# Substitutions in a minibinder against nucleoside diphosphate kinase regulator

Target, the nucleoside diphosphate kinase regulator from Hyphomicrobiales: MNATTQSRSRNTILVSDADHDRLSGLARAFLERTPEMAEDLLAEMDRARIAAEAAMPADVVRMGTTVTLHDGEGSIQRVTLVYPAEADIAEKRISVLTPLGTALIGARAGRTVSWRSRDGRVLSATIHAVEQSASRRAP

Starting binder, a helical design of 85 residues: SDEEKALKFLKETDKKVNYFDDIKILFDFIEMLEKFIKILRKKKSKKFKKEFLKKLREVLKKIFPDDPEAAEKLYEKVKRKIFSQ

The target site combined hydrophobic side chains (Val79, Ile89, Ile94, Leu100 and Trp115) with polar and charged ones, including Arg33, Gln77, Asp88, Lys92, Ser117 and Arg118. Nothing was measured in a lab: the structures were predicted, and each outcome reflects the model's assessment of the interface. Each variant was built on and compared with the baseline, meaning the best design up to that point.

## 1. p.Val17Asp/p.Phe27Met/p.Asp66Ser

This triple substitution was predicted to bind far more weakly than the starting design. Binder Phe27, in helix 2, had rested against target Gln77, Val79 and Lys92, while binder Val17 in helix 1 and Asp66 in a loop only grazed the target. The model could not place the variant reliably. Losing the aromatic ring was a plausible cause, but was not tested alone.

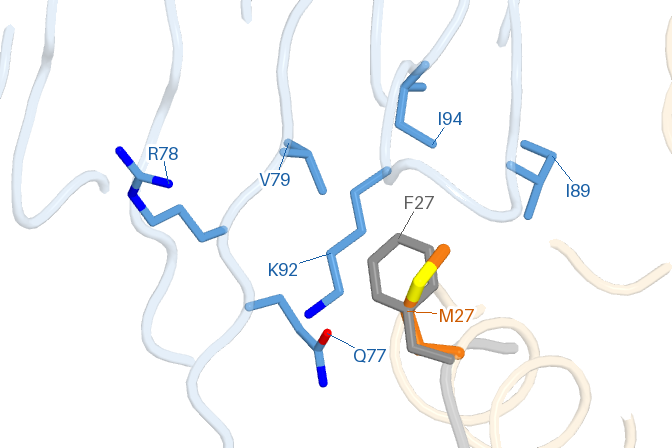
The p.Phe27Met substitution near target Gln77, Val79 and Lys92, with the old side chain gray, the new one orange and target residues blue. The close-ups each come from a single predicted structure, whose polar contacts are dashed; some don't hold up in repeat predictions, and the text doesn't count them.

## 2. p.Ile23Ser

Serine at position 23, in helix 2, ranked far worse. The original isoleucine had packed against target Gln77 and Leu100, and without it no dependable binding arrangement emerged. A small hydroxyl-bearing side chain probably offered too little nonpolar surface to cover that leucine.

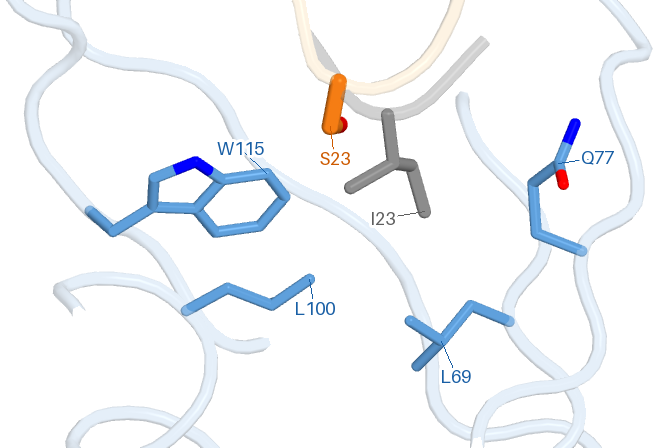
The p.Ile23Ser substitution with target Leu69, Gln77, Leu100 and Trp115.

## 3. p.Ile23Gln

With glutamine at the same position, the binder was much less likely to bind, by the model. Its placement was again uncertain. Since glutamine is considerably longer than serine, the pair of results suggested that polarity mattered more than size: burying an amide is costly unless new partners replace its hydrogen bonds to water.

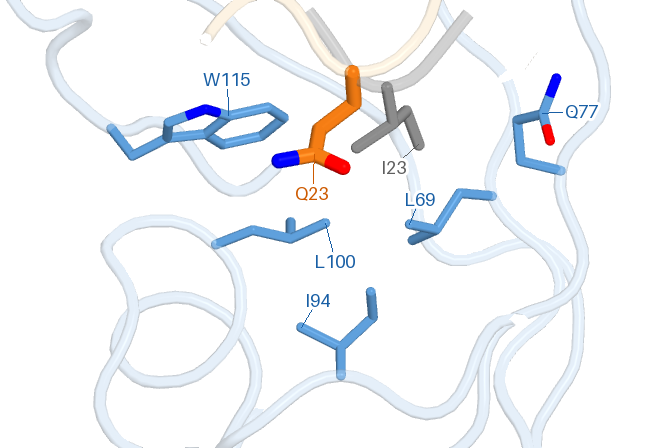
The p.Ile23Gln substitution among target Gln77, Ile94, Leu100 and Trp115.

## 4. p.Lys62Leu

Replacing this helix 3 lysine with leucine was predicted to be neutral, so the baseline stayed. Both residues hydrogen-bonded to target Arg118 through their backbone, which probably explained why the side chain could change with so little effect.

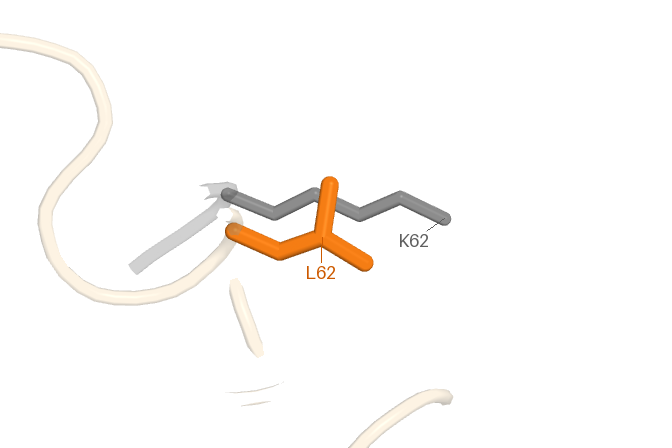
The p.Lys62Leu substitution, with no target residue near enough to draw.

## 5. p.Phe27Asp/p.Ile63Val/p.Pro65Asp

Together these substitutions were predicted to be deleterious. Binder Asp27 formed a salt bridge with target Lys92 but lacked the phenylalanine's contact with target Val79. Binder Val63, in helix 3, kept the backbone hydrogen bond to target Arg118, and loop position 65 traded packing against that arginine for a salt bridge.

Packing also shifted elsewhere: binder Ile23 moved from target Leu100 to Leu69, and target Ile89 lost binder Leu26 while gaining binder Ala70 and Leu74. The new charge pairs apparently did not offset the altered hydrophobic packing, though no single substitution could be blamed.

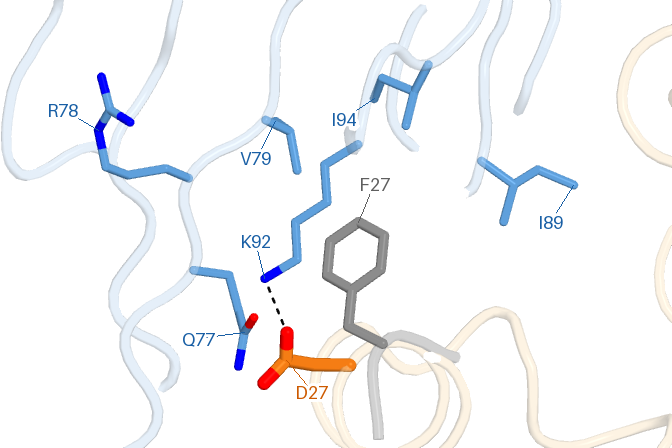
The p.Phe27Asp substitution beside target Gln77, Val79, Ile89 and Lys92.

## 6. p.Ile23Tyr

Tyrosine at position 23 ranked about level with the baseline and was not kept. It retained isoleucine's contacts with target Gln77 and Leu100 and also reached target Leu69 and Trp115. Binder Tyr19 and Asp22 picked up target Asp119 and Leu123, respectively. The ring seemed to supply the nonpolar surface that serine and glutamine lacked, yet the wider contact brought no predicted gain.

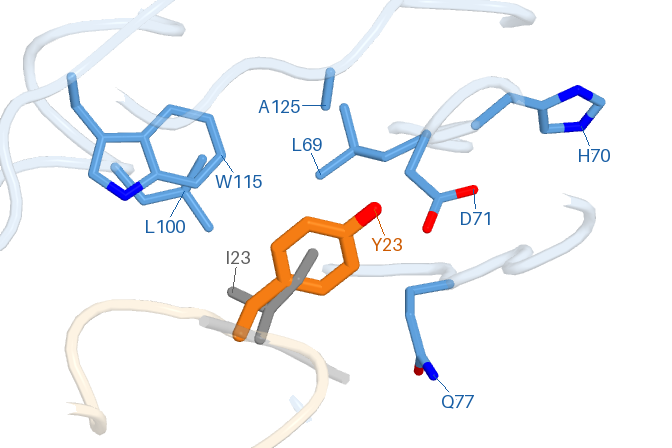
The p.Ile23Tyr substitution with target Leu69, Gln77, Leu100 and Trp115.

## 7. p.Ile23Pro

The proline variant was predicted to bind more tightly and became the baseline. Binder Pro23 still met target Gln77 and Leu100 and added target Trp115, while binder Lys73 gained packing against target Asp88.

Tyrosine had also reached the tryptophan, so that contact alone was an unlikely explanation. Proline is compact and nonpolar, restricts the backbone, and often suits the beginning of a helix. It may have steadied the start of helix 2 while fitting the hydrophobic patch.

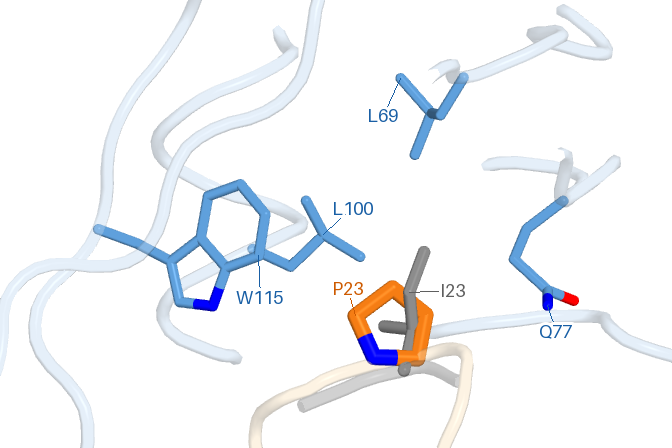
The p.Ile23Pro substitution with target Leu69, Gln77, Leu100 and Trp115.

## 8. p.Phe64Leu/p.Asp66Ser/p.Lys77Tyr

Predicted binding was essentially unchanged by this combination, which was set aside. In the binder's loop, Leu64 covered target Ile89 as phenylalanine had, and Ser66 remained as marginal as the aspartate. In helix 4, Tyr77 gave up lysine's salt bridge to target Asp88 and found no lasting partner. That bridge looked dispensable, unless the other substitutions compensated for it.

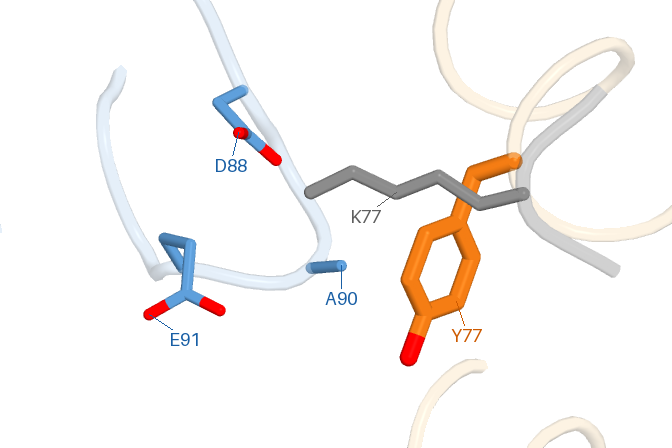
The p.Lys77Tyr substitution near target Asp88, Ala90 and Glu91.

## 9. p.Lys24Glu

This charge reversal in helix 2 was predicted to bind worse. Lysine had lain against target Ser75, whereas glutamate sat close to target Asp71. Repulsion between the carboxylates was the likely cost, despite a new contact between binder Asp66 and target Thr34.

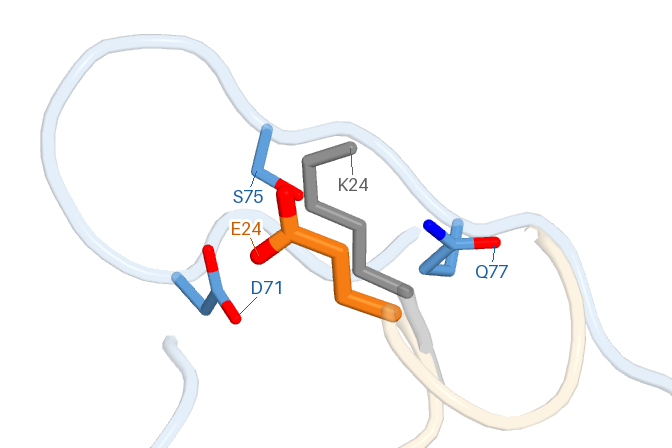
The p.Lys24Glu substitution beside target Asp71, Ser75 and Gln77.

## 10. p.Asn18Pro/p.Ile30Val/p.Ala70Val

This set ranked better, and all three substitutions joined Pro23 in the baseline. In helix 1, binder Asn18 had leaned on target Arg118, whereas Pro18 made a backbone hydrogen bond to target Ser117. In helix 2, shortening Ile30 to valine left only a glancing contact with target Ile89 and Ala90. In helix 4, Val70 reached target Ile89, where alanine had made no consistent contact. Binder Asp66 also gained packing against target Thr34.

A more constrained backbone at position 18 or redistributed hydrophobic packing could have helped, but their contributions were not separated.

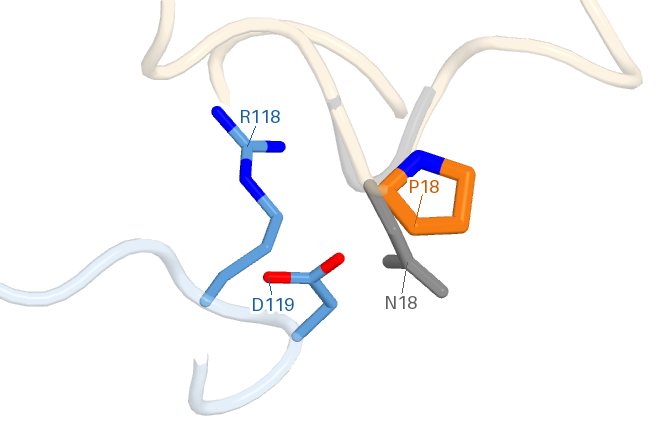
The p.Asn18Pro substitution near target Arg118 and Asp119.

## 11. p.Val17Ala/p.Lys43Leu/p.Asp67Glu

The model judged these three substitutions neutral overall, and none was retained. Binder Ala17 brushed target Arg118 as valine had, and loop position 43 stayed out of the interface. Loop position 67 exchanged light contacts with target Arg33 and Leu97 for equally light ones with target Ala87 and Ser95.

Elsewhere, binder Pro65 gained packing against target Arg118, while binder Pro18 lost its bond to target Ser117 and binder Pro23 lost its contact with target Gln77.

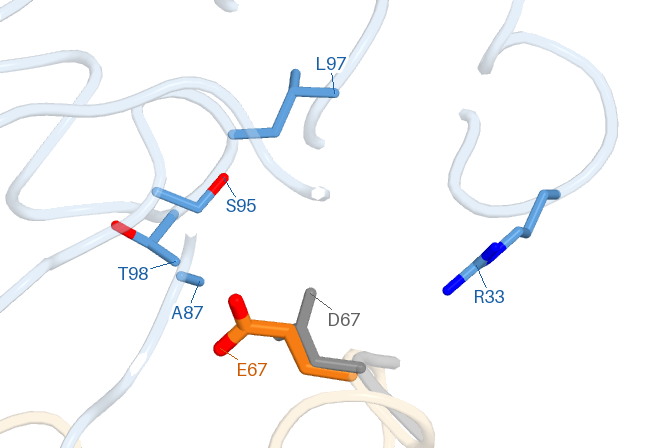
The p.Asp67Glu substitution among target Arg33, Ala87, Ser95, Leu97 and Thr98.

## 12. p.Val17Ala

On its own, alanine at position 17 was predicted to be deleterious. Either side chain merely skimmed target Arg118. Binder Pro65 again gained contact with that arginine, and the hydrogen bond from binder Pro18 to target Ser117 again disappeared. Both shifts had also occurred in the neutral variant 11, so the contacts did not explain the difference.

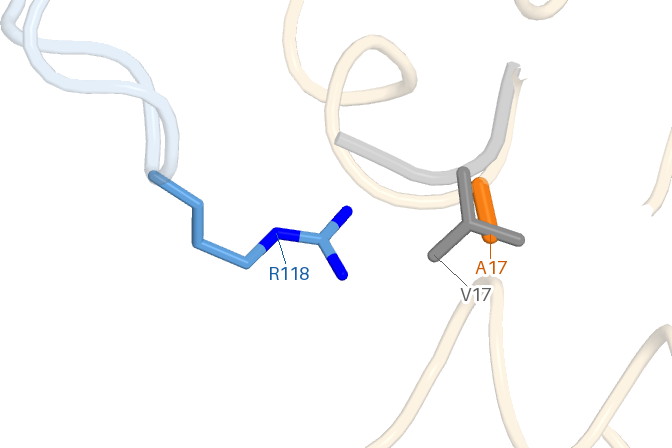
The p.Val17Ala substitution next to target Arg118.

## 13. p.Glu34Lys

Swapping this helix 2 glutamate for lysine left the ranking about the same, and the baseline stood. Glutamate had no regular target partner, and lysine only just reached target Ala90. The position was probably too peripheral for its charge to matter.

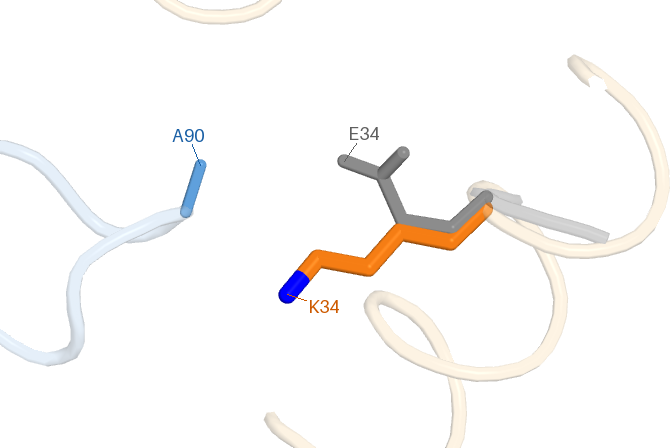
The p.Glu34Lys substitution near target Ala90.

## 14. p.Phe64Lys

With lysine at loop position 64, the design was predicted to bind far more weakly. Phenylalanine's packing against target Ile89 vanished, leaving faint contacts with target Thr98 and Arg118. Backbone hydrogen bonds from binder Pro18 to target Ser117 and from binder Lys62 to target Arg118 were also lost. Because leucine had been tolerated in variant 8, the position seemed to need hydrophobic bulk, though not necessarily a ring.

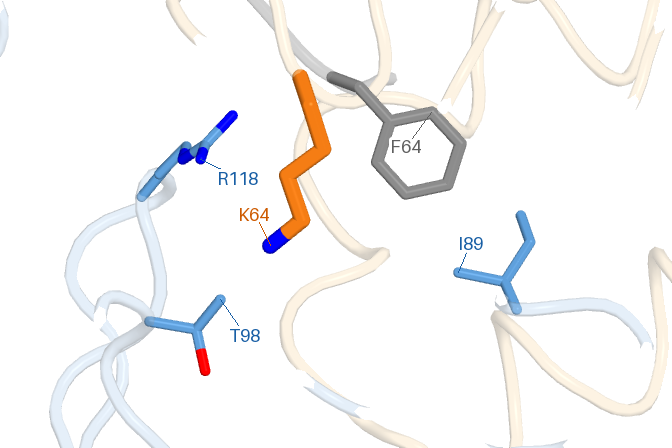
The p.Phe64Lys substitution with target Ile89, Thr98 and Arg118.

## 15. p.Pro23Glu/p.Phe27Tyr/p.Lys73Gln

This variant ranked far worse, and the model produced no trustworthy complex. In the baseline, binder Pro23 had met target Gln77, Leu100 and Trp115, and binder Phe27 had spanned target Gln77, Val79, Ile89, Lys92 and Ile94. Binder Lys73, in helix 4, had hydrogen-bonded to the backbone of target Ala87. Given the serine and glutamine results, glutamate at position 23 was a reasonable suspect, but the other substitutions may have contributed.

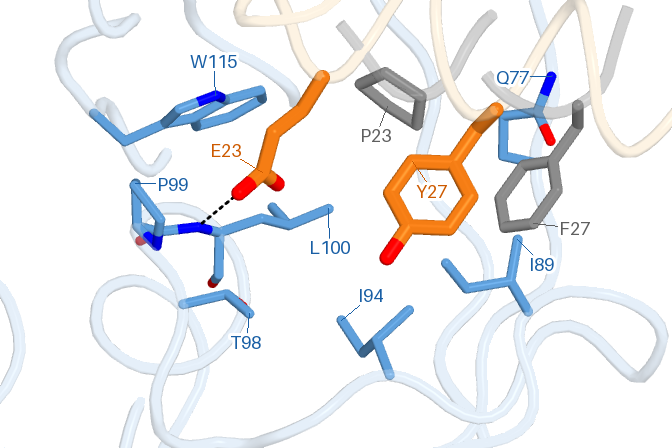
The p.Pro23Glu/p.Phe27Tyr substitutions with target Gln77, Ile89, Ile94, Leu100 and Trp115.

## 16. p.Asp21Glu

Lengthening this loop aspartate to glutamate was predicted to be neutral and was not adopted. Glutamate preserved the backbone hydrogen bond to target Trp115, the packing against target Ser117, and both the hydrogen bond and salt bridge to target Arg118. It added packing against that arginine, while binder Pro18 lost its bond to target Ser117. Either acid appeared able to serve here.

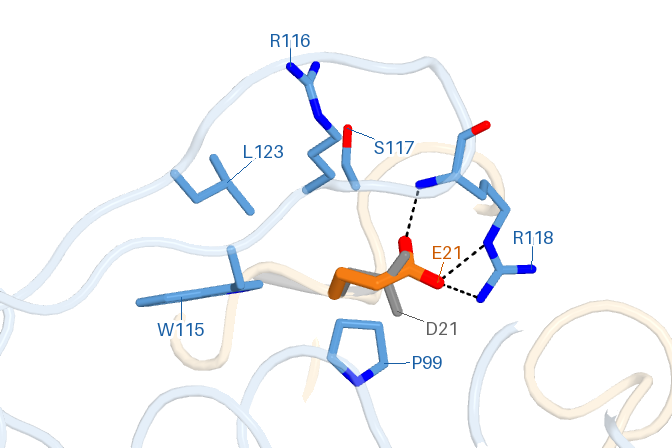
The p.Asp21Glu substitution beside target Trp115, Ser117 and Arg118.

## The final design and what the target favored

The best design carried p.Asn18Pro/p.Ile23Pro/p.Ile30Val/p.Ala70Val. It ranked far better than the start, and its interface was predicted with confidence.

Final sequence: SDEEKALKFLKETDKKVPYFDDPKILFDFVEMLEKFIKILRKKKSKKFKKEFLKKLREVLKKIFPDDPEVAEKLYEKVKRKIFSQ

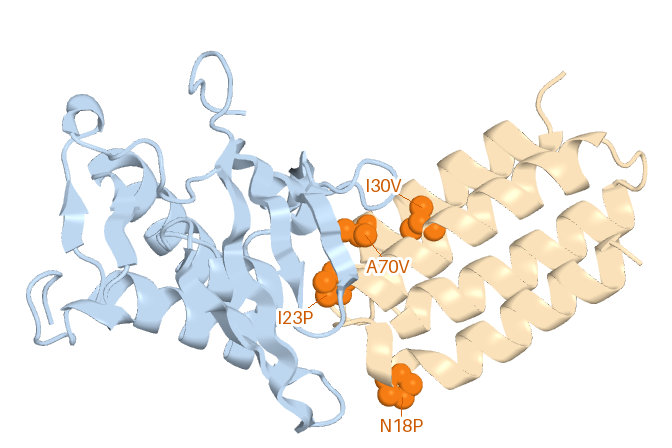
The final complex, with the target pale blue, the binder pale orange and side chains that differ from the start shown as orange spheres.

The predictions favored nonpolar cover over two parts of the target. Against target Leu100 and Trp115, binder position 23 did best with proline, ahead of isoleucine and tyrosine. Around target Ile89, the best design placed binder Leu26, Phe27, Phe64 and Val70, with leucine at 64 tolerated in one combination.

Polar contacts completed the modelled interface. An acid at binder position 21 engaged target Trp115, Ser117 and Arg118, supported by the backbones of binder residues 18, 62 and 63, and binder Glu69 paired with target Arg33. Binder Pro18, Val30 and Val70 were supported only as a set.

The predictions argued for keeping binder Val17 and, less certainly, Phe27, which was only ever replaced alongside other residues. They disfavored serine or glutamine at binder position 23, lysine at 64, and glutamate at 24, next to target Asp71.